# Exploring a minibinder against a DUF2511 protein

Our target is a DUF2511 domain-containing protein from Pseudomonadota.

Target sequence: MSTKRFCISFLVCLLSACGAAGTEVSSDQFGKRWPFTVQKGIVDCKPPQSAIFITNGKSYQLNGSAMSAGYPPIDPIWRDNPEIPGTKISLGEMIRLAREHCRK

Starting binder: DEYLSFEEFKEFGKEILEEMKNYAQREEDDSYELYRQLQRYLDVLKAGSAKEFEEKAKKFGGFENFVKIMKELLLKVLKKLQ

Here is the predicted structure of the unmutated complex.
Amino acid sequence: MSTKRFCISFLVCLLSACGAAGTEVSSDQFGKRWPFTVQKGIVDCKPPQSAIFITNGKSYQLNGSAMSAGYPPIDPIWRDNPEIPGTKISLGEMIRLAREHCRK
Amino acid sequence: DEYLSFEEFKEFGKEILEEMKNYAQREEDDSYELYRQLQRYLDVLKAGSAKEFEEKAKKFGGFENFVKIMKELLLKVLKKLQ
């Protein structure tokens, strides 16, 4: 009807296309290497180098930069390694995937 | 060569943990994971009794496994900080 509605819809579409951020990750994709107690989420990077995991409306730290930026610690959702008591499943692959987004 | 008292070991652990925290905040490798793991293990030492310590250590695979892994973690951290 009005040019205002058309412009807003067009801008939202452009922002949505440019705002597709992070990589979707899930327990099904990674199997034994899946390091979280939740089934899915998004790994992403917040400038300059903060690797994060986003799930259930919260962004958890994955690296030291995210820790410095004040993101909540990963501990509540960090999965135990069932094969080595006292250890956790490595975050390394998730960190690397998240950091690919730091170059945006 | 020399043996540390339990209280001296706890203070040593706090110092190393703080250095590792600062290192991990600047680093872009696996230092974050090592810092968090060391933190988890040193937190068990805050137990106020032998019973509390034993209960906490069960979550880490029992006393022997806890000591083994904590020693391995400390050695890795000390190597990183050199």
């Amino acid at each position: 009807m009005s040019t205002k509605r058309f412009c807003i819809s067009f801008l939202v579409c452009l922002l949505s296309a440019c705002g597709a951020a992070g990589t979707e990750v899930s327990s099904d994709q990674f199997g034994k290497r899946w390091p979280f107690t939740v089934q899915k989420g998004i790994v992403d990077c917040k400038p300059p180098q903060s690797a994060i995991f986003i799930t259930n409306g919260k962004s958890y730290q994955l690296n030291g930069s995210a820790m410095s930026a004040g993101y909540p610690p990963i501990d509540p959702i960090w999965r135990d390694n069932p094969e080595i008591p006292g250890t956790k499943i490595s975050l390394g692959e998730m960190i690397r995937l998240a950091r690919e987004h730091c170059r945006k | 060569d020399e043996y540390l008292s339990f209280e001296e070991f706890k203070e040593f652990g706090k110092e190393i943990l703080e250095e590792m925290k600062n290192y991990a905040q600047r680093e872009e490798d696996d230092s974050y994971e090592l810092y968090r793991q060391l933190q988890r293990y040193l937190d068990v030492l805050k137990a106020g009794s032998a019973k509390e310590f034993e209960e906490k250590a069960k979550k880490f695979g029992g006393f022997e496994n806890f000591v083994k892994i904590m020693k391995e973690l400390l050695l890795k951290v000390l190597k990183k900080l050199q």

Every structure and binding verdict here comes from computation rather than experiment.

## 1. Q25S and Y32L

Let's begin with Q25S and Y32L. Our binder's Gln25, in helix 1, rests on target Met67. Our Tyr32, in helix 2, hydrogen-bonds to target Gln61 and also contacts Leu62, Asn63, Met67, Ile74 and Leu91.

The pair seems strongly unfavorable to predicted binding. Our Ser25 backbone bonds to target Ser68, but leucine loses the Gln61 bond and misses Leu62, Ile74 and Leu91, suggesting that tyrosine's reach and hydroxyl matter.

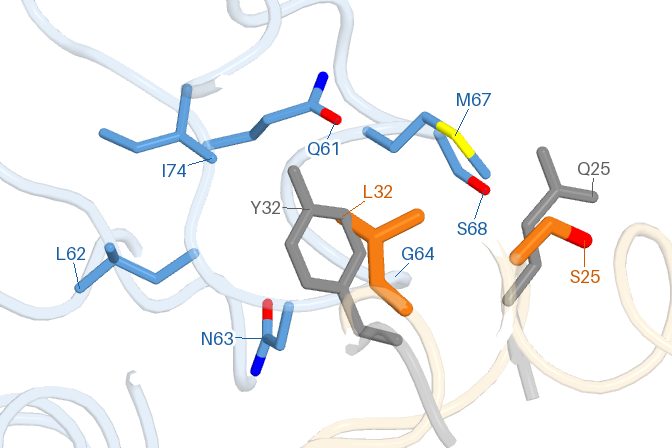
Y32L and Q25S, old side chains gray and new ones orange, with target residues including Gln61, Met67 and Ser68 in blue. Here and below, any dashes link polar atoms that lie close in one sampled model; the discussion ignores those that don't recur across predictions.

## 2. E33D and R36W

Next, E33D and R36W, both in helix 2. Our Glu33 hydrogen-bonds to target Ser90 and the Leu91 and Gly92 backbone, while our Arg36 forms a salt bridge with target Asp75. Both touch target Trp78.

The modelled interface is plausibly far less stable. No reliable pose emerges, so contacts cannot tell us why.

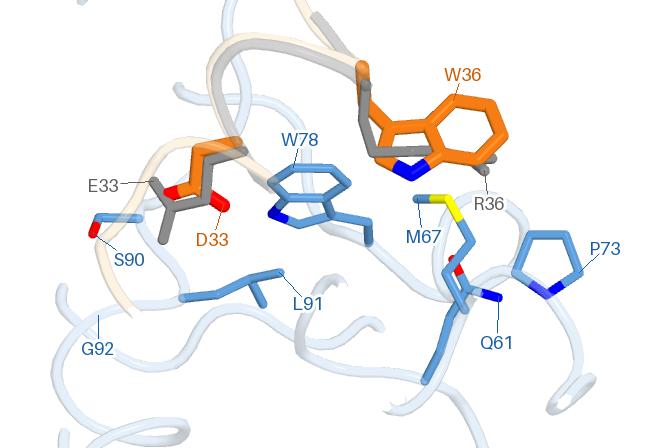
E33D and R36W, with target Trp78, Ser90 and Leu91.

## 3. R36E

R36E reverses the charge facing target Asp75 and Trp78.

The computed call on binding is strongly unfavorable. Glutamate still touches Trp78, but now places one acid beside another, so attraction probably gives way to repulsion.

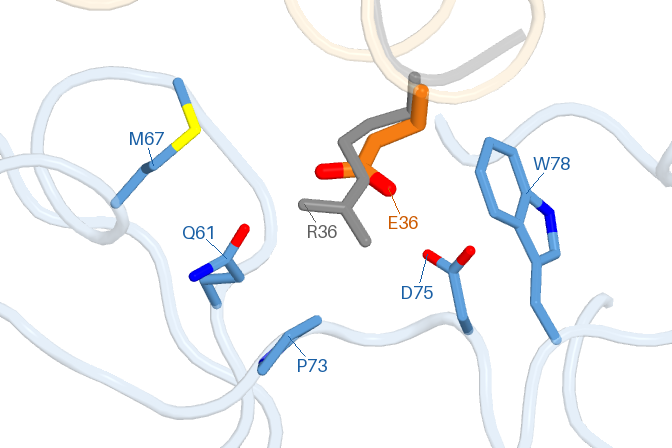
R36E, with target Asp75 and Trp78.

## 4. V77A

V77A trims a helix 4 valine that has no lasting target contact.

It seems inconsequential for predicted binding. Alanine also stays off the interface, which likely explains this, and we keep valine.

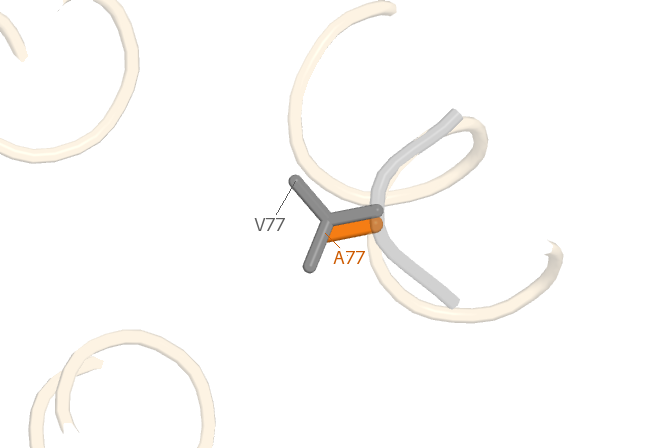
V77A, with no target residue near enough to draw.

## 5. G61Y

Now G61Y, at a loop glycine that just grazes target Pro85.

We get a prediction of a much less stable interface. The binder cannot be placed with confidence; perhaps this loop needs glycine's small size or flexibility.

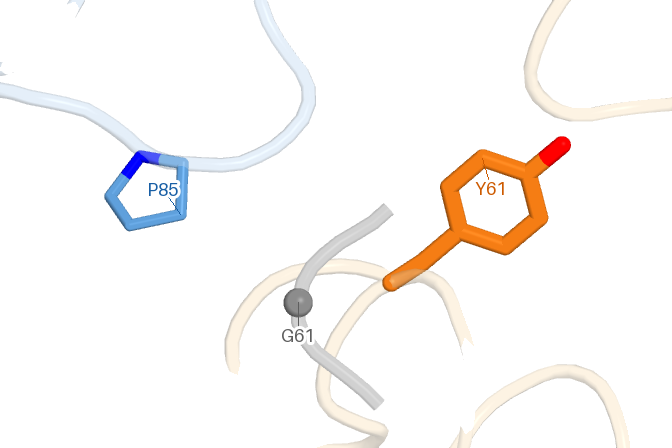
G61Y, with target Pro85.

## 6. E28Y and E33D

This mutant combines E28Y and E33D. Our loop residue Glu28 leans on target Arg99, and our Glu33 holds the target's Ser90–Gly92 stretch.

The predicted effect on binding is unfavorable. Tyrosine gains a backbone-to-backbone hydrogen bond with target Gly64, but aspartate loses target Trp78 and Gly92. The shorter acid may lack the reach.

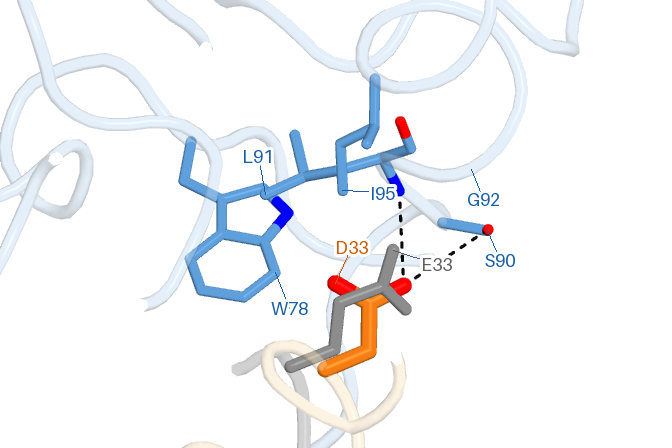
E33D, with target Trp78, Ser90, Leu91 and Gly92.

## 7. Q25N and E33Q

Q25N shortens our side chain on target Met67, while E33Q neutralizes the one bonded to target Ser90.

Together they appear to weaken predicted binding. Asparagine bonds to target Ser68; glutamine keeps its bond to target Leu91 but loses Ser90 and Gly92. That cluster of hydrogen-bond donors probably prefers a carboxylate.

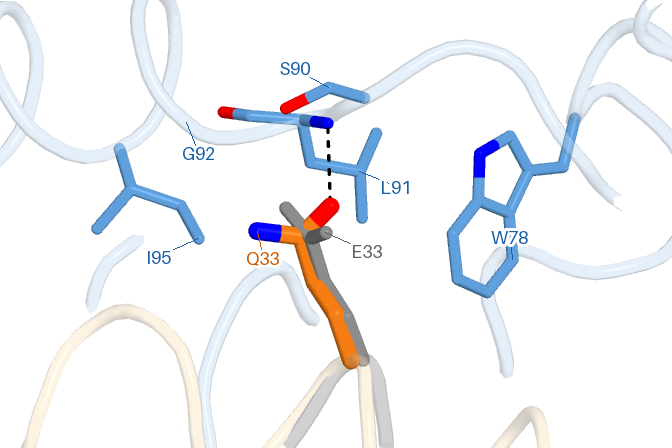
E33Q, with target Ser90, Leu91 and Gly92.

## 8. E28P and Y35E

Consider E28P with Y35E. Our Glu28 touches target Arg99, and our Tyr35, in helix 2, lies against target Met67.

The resulting interface is expected to be far less stable. Proline only brushes target Gly64, and the new glutamate finds no steady partner. A charged group is presumably a poor substitute for a ring against methionine.

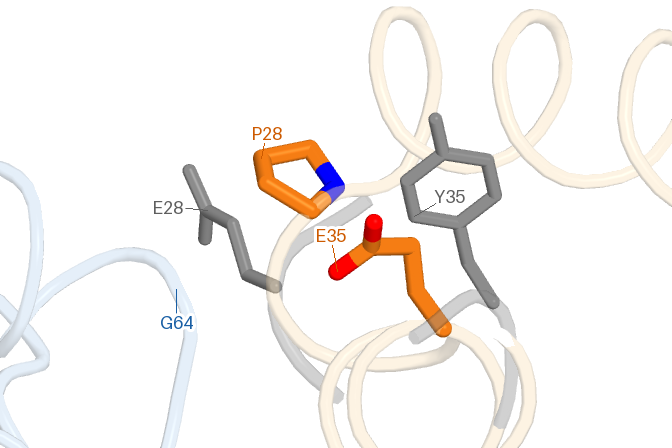
E28P and Y35E, with target Gly64 and the old binder overlaid on the new pose.

## 9. E28P and A57V

E28P again replaces the glutamate on target Arg99, now alongside A57V, in helix 3 and off the interface.

The computed verdict on binding is favorable, and this mutant becomes the current lead. Our Pro28 nestles against target Gln49, Asn63, Gly64 and Ser65, bonding backbone to backbone with Gly64; valine makes no steady contact. Proline may stiffen the loop in a matching shape. That casts suspicion on Y35E in the previous mutant, though we cannot separate proline's contribution from valine's.

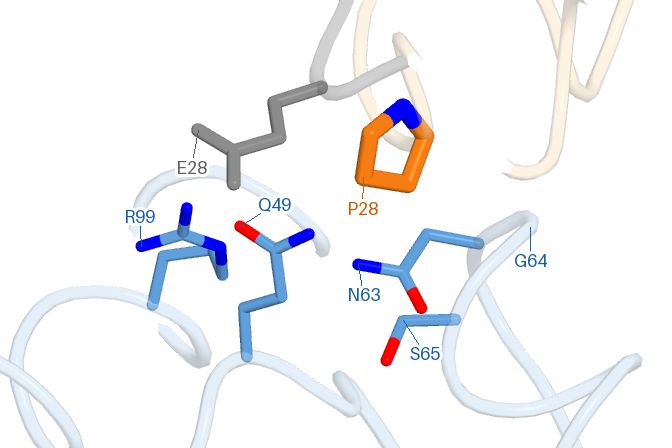
E28P, with target Gln49, Asn63, Gly64, Ser65 and Arg99.

## 10. Q25W

In the current lead, our Gln25 touches and hydrogen-bonds to target Ser68. What does Q25W do?

It looks very unfavorable to predicted binding. Tryptophan covers target Met67 and Ser68, but our Pro28 loses target Asn63 and Gly64. The bulky ring may displace our loop.

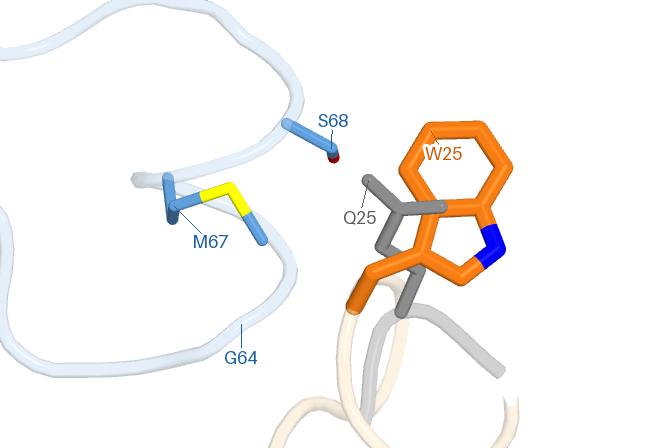
Q25W, with target Gly64, Met67 and Ser68.

## 11. Q25I

Q25I replaces the same glutamine on target Ser68.

The modelled interface is plausibly more stable, so we carry this change forward. Isoleucine touches Ser68 without a hydrogen bond, and the other contacts hold. A compact, branched hydrophobic group may simply fit without disturbing the loop.

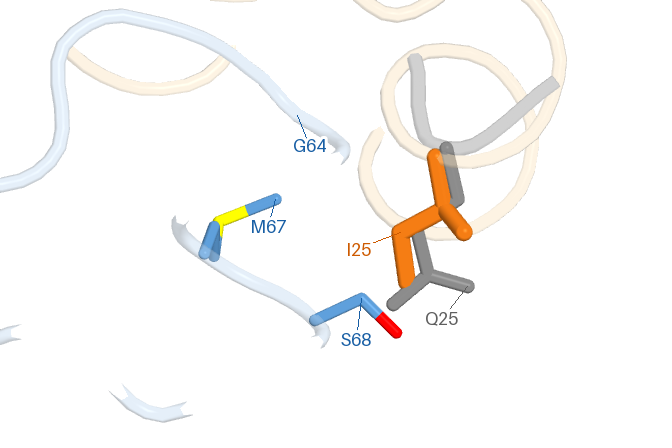
Q25I, with target Gly64, Met67 and Ser68.

## 12. E33T and R36T

Back in helix 2, we have E33T and R36T. Our Glu33 contacts target Trp78, Ser90 and Leu91, and our Arg36 pairs with target Asp75.

The binding prediction is strongly unfavorable. Both threonines touch Trp78, and the Leu91 backbone bond survives, but the salt bridge disappears. These short, neutral side chains probably cannot replace long, charged ones.

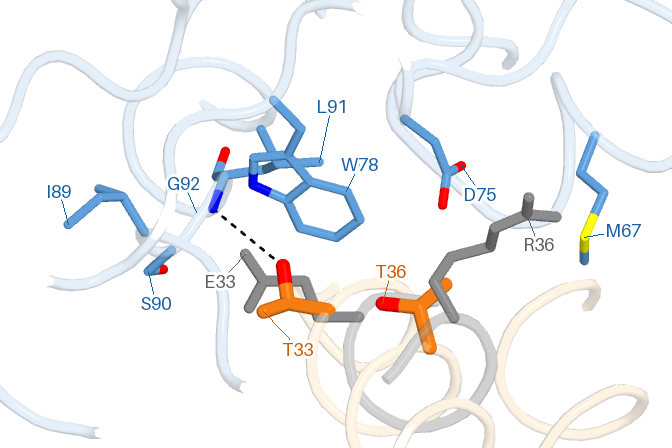
E33T and R36T, with target Asp75, Trp78 and Leu91.

## 13. A24E and R40Y

Take A24E with R40Y. Our Ala24, in helix 1, skims target Gly64 and Met67. Our Arg40, in helix 2, bonds to the target's Gly86 backbone and lies against Lys88 despite their shared charge.

The pair seems to reduce predicted binding sharply. Glutamate bonds to the Gly64 backbone and tyrosine to target Asp75, yet arginine's Gly86 bond goes, and our Gln37 leaves target Trp78 and Lys88. Apparently the new bonds do not compensate.

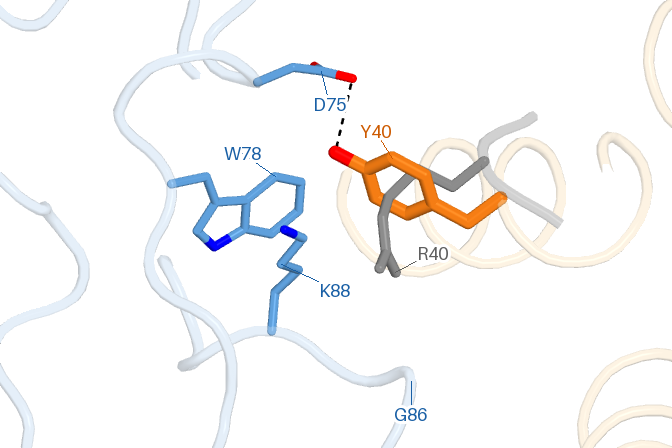
R40Y, with target Asp75, Trp78, Gly86 and Lys88.

## 14. A24H and I25L

A24H and I25L alter neighbors: the alanine near target Gly64 and the isoleucine on target Ser68.

The computed interface looks much less stable. Histidine meets Gly64, but leucine has no lasting contact, and our Pro28 loses target Gln49 and Ser65. Added bulk or altered branching could be responsible.

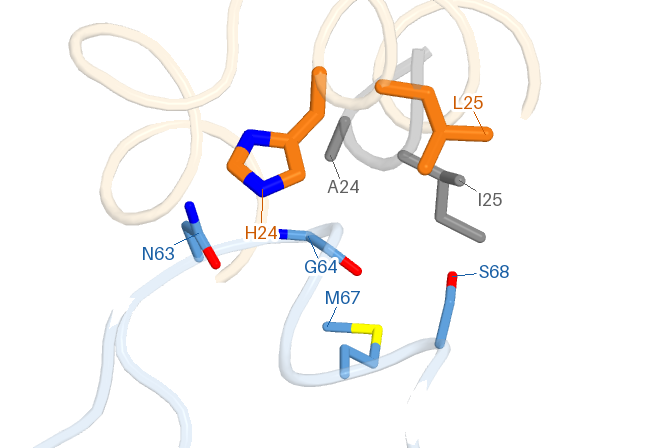
A24H and I25L, with target Gly64, Met67 and Ser68.

## 15. Y32W and E33D

Y32W enlarges our ring spanning target Gln61, Ile74 and Leu91, while E33D shortens our acid beside target Trp78.

The call on predicted binding is strongly unfavorable. Tryptophan touches only target Asn63, Gly64 and Met67; aspartate bonds to target Ser90 and Leu91 but leaves Trp78. The larger ring may not fit where tyrosine does, though aspartate could share the blame.

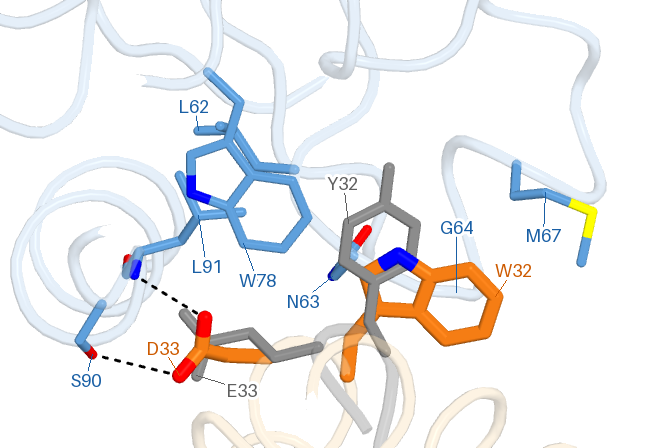
Y32W and E33D, with target Asn63, Met67, Trp78 and Ser90.

## 16. R40I and G61M

Now R40I and G61M, replacing our arginine bonded to target Gly86 and our glycine near target Pro85.

These appear very unfavorable to modelled binding. Isoleucine touches target Lys88 without the Gly86 bond, methionine merely grazes Gly86, and our Asn65 loses its Pro85 backbone bond. Those losses probably outweigh any relief from charge repulsion.

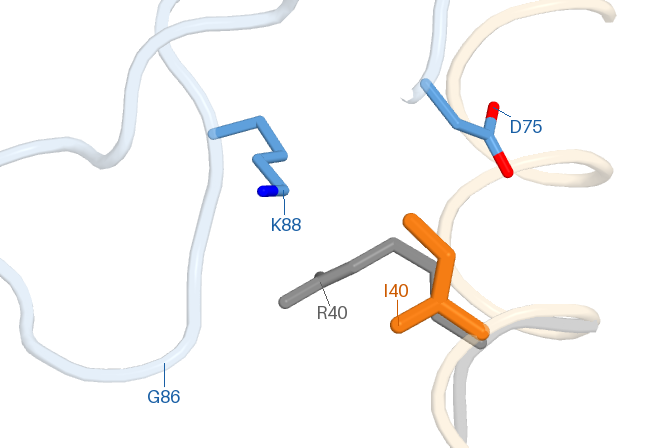
R40I, with target Asp75, Gly86 and Lys88.

## 17. D29Y and Y41H

Here are D29Y and Y41H. Our loop residue Asp29 bonds to target Asn63, touches Ile95 and forms a salt bridge with Arg99. Our Tyr41, in helix 2, bonds to the target's Gly86 backbone.

The predicted interface is plausibly less stable. The new tyrosine only rests on Arg99, and histidine hardly reaches Gly86. Losing either polar anchor could explain it.

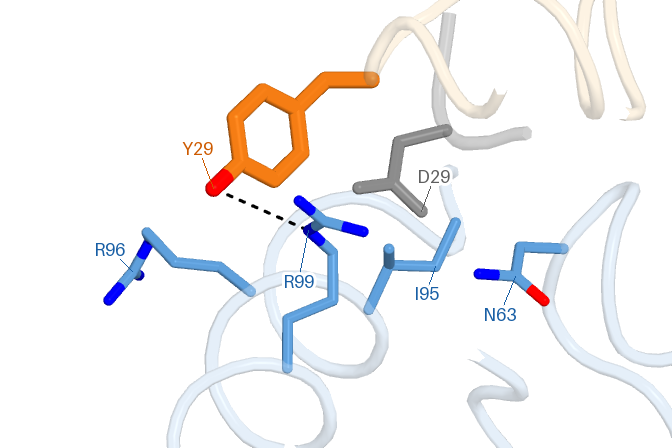
D29Y, with target Asn63, Ile95 and Arg99.

## 18. P28Q

P28Q replaces our proline seated against target Gln49 and Asn63–Ser65.

The computed effect on binding is unfavorable. Glutamine holds no steady contact, supporting the idea that proline's ring helps seat this loop.

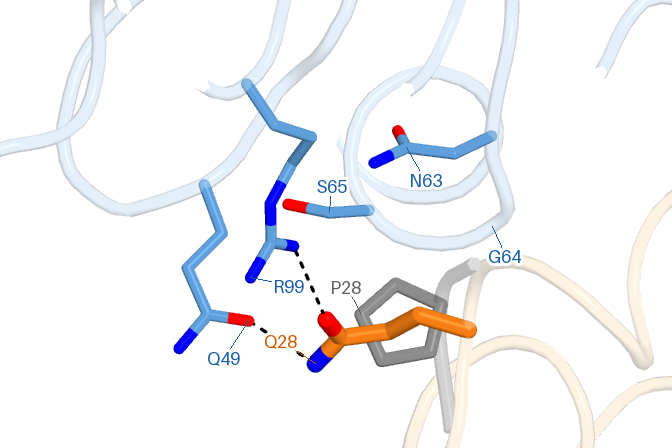
P28Q, with target Gln49, Asn63, Gly64 and Ser65.

## 19. S31G and I69Q

S31G changes a helix 2 serine without a steady target partner, and I69Q changes a helix 4 isoleucine touching target Gly86.

The pair seems favorable to predicted binding and joins the current lead. Glycine makes no lasting contact, and glutamine only skims target Ile84, Pro85 and Thr87, but our Tyr32 gains a hydrogen bond to the target's Ile74 backbone. The benefit may be indirect, and we cannot credit either change alone.

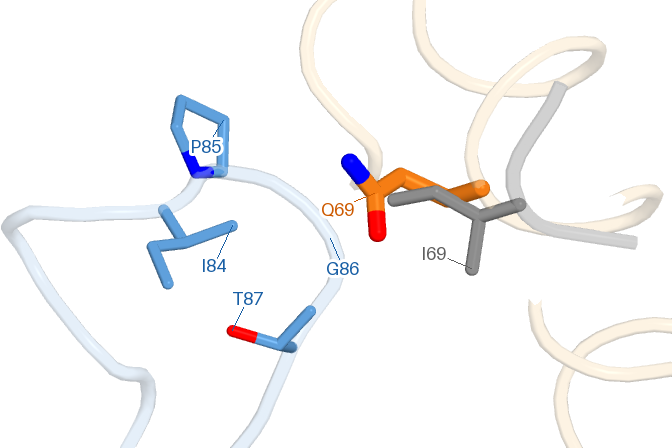
I69Q, with target Ile84, Pro85, Gly86 and Thr87.

## What this target wants

The best design carries Q25I, E28P, S31G, A57V and I69Q, and its predicted binding is far better than at the start.

Final sequence: DEYLSFEEFKEFGKEILEEMKNYAIREPDDGYELYRQLQRYLDVLKAGSAKEFEEKVKKFGGFENFVKQMKELLLKVLKKLQ

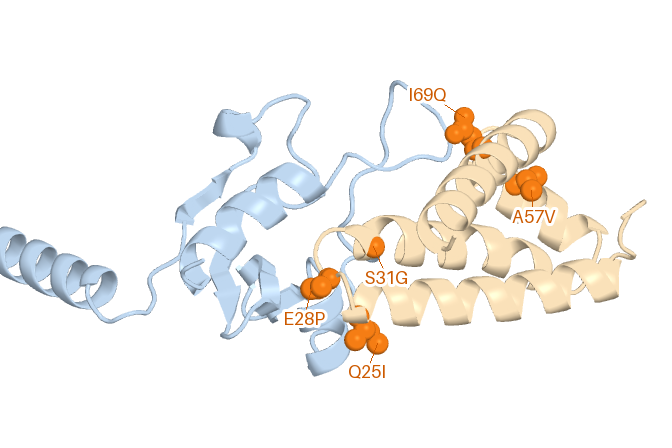
The final complex, target pale blue and binder pale orange, with side chains that differ from the start as orange spheres.

The predictions favor an interface built on our helix 2. Keep tyrosine at 32, spanning target Gln61, Ile74 and Leu91; glutamate at 33 for target Ser90–Gly92; and arginine at 36 for target Asp75. Our Tyr35 covers target Met67, while our Arg40 and Tyr41 bond to the target's Gly86 backbone. Except at position 36, this evidence comes from paired changes.

Before that helix, the predictions favor isoleucine at 25, proline at 28 against target Asn63–Ser65, and aspartate at 29 facing target Arg99.

They disfavor an acid at binder position 36, tryptophan at 25, glutamine at 28 and bulk at 61, and probably shorter or neutral side chains at 33. In these models, new contacts rarely make up for disturbing the established ones.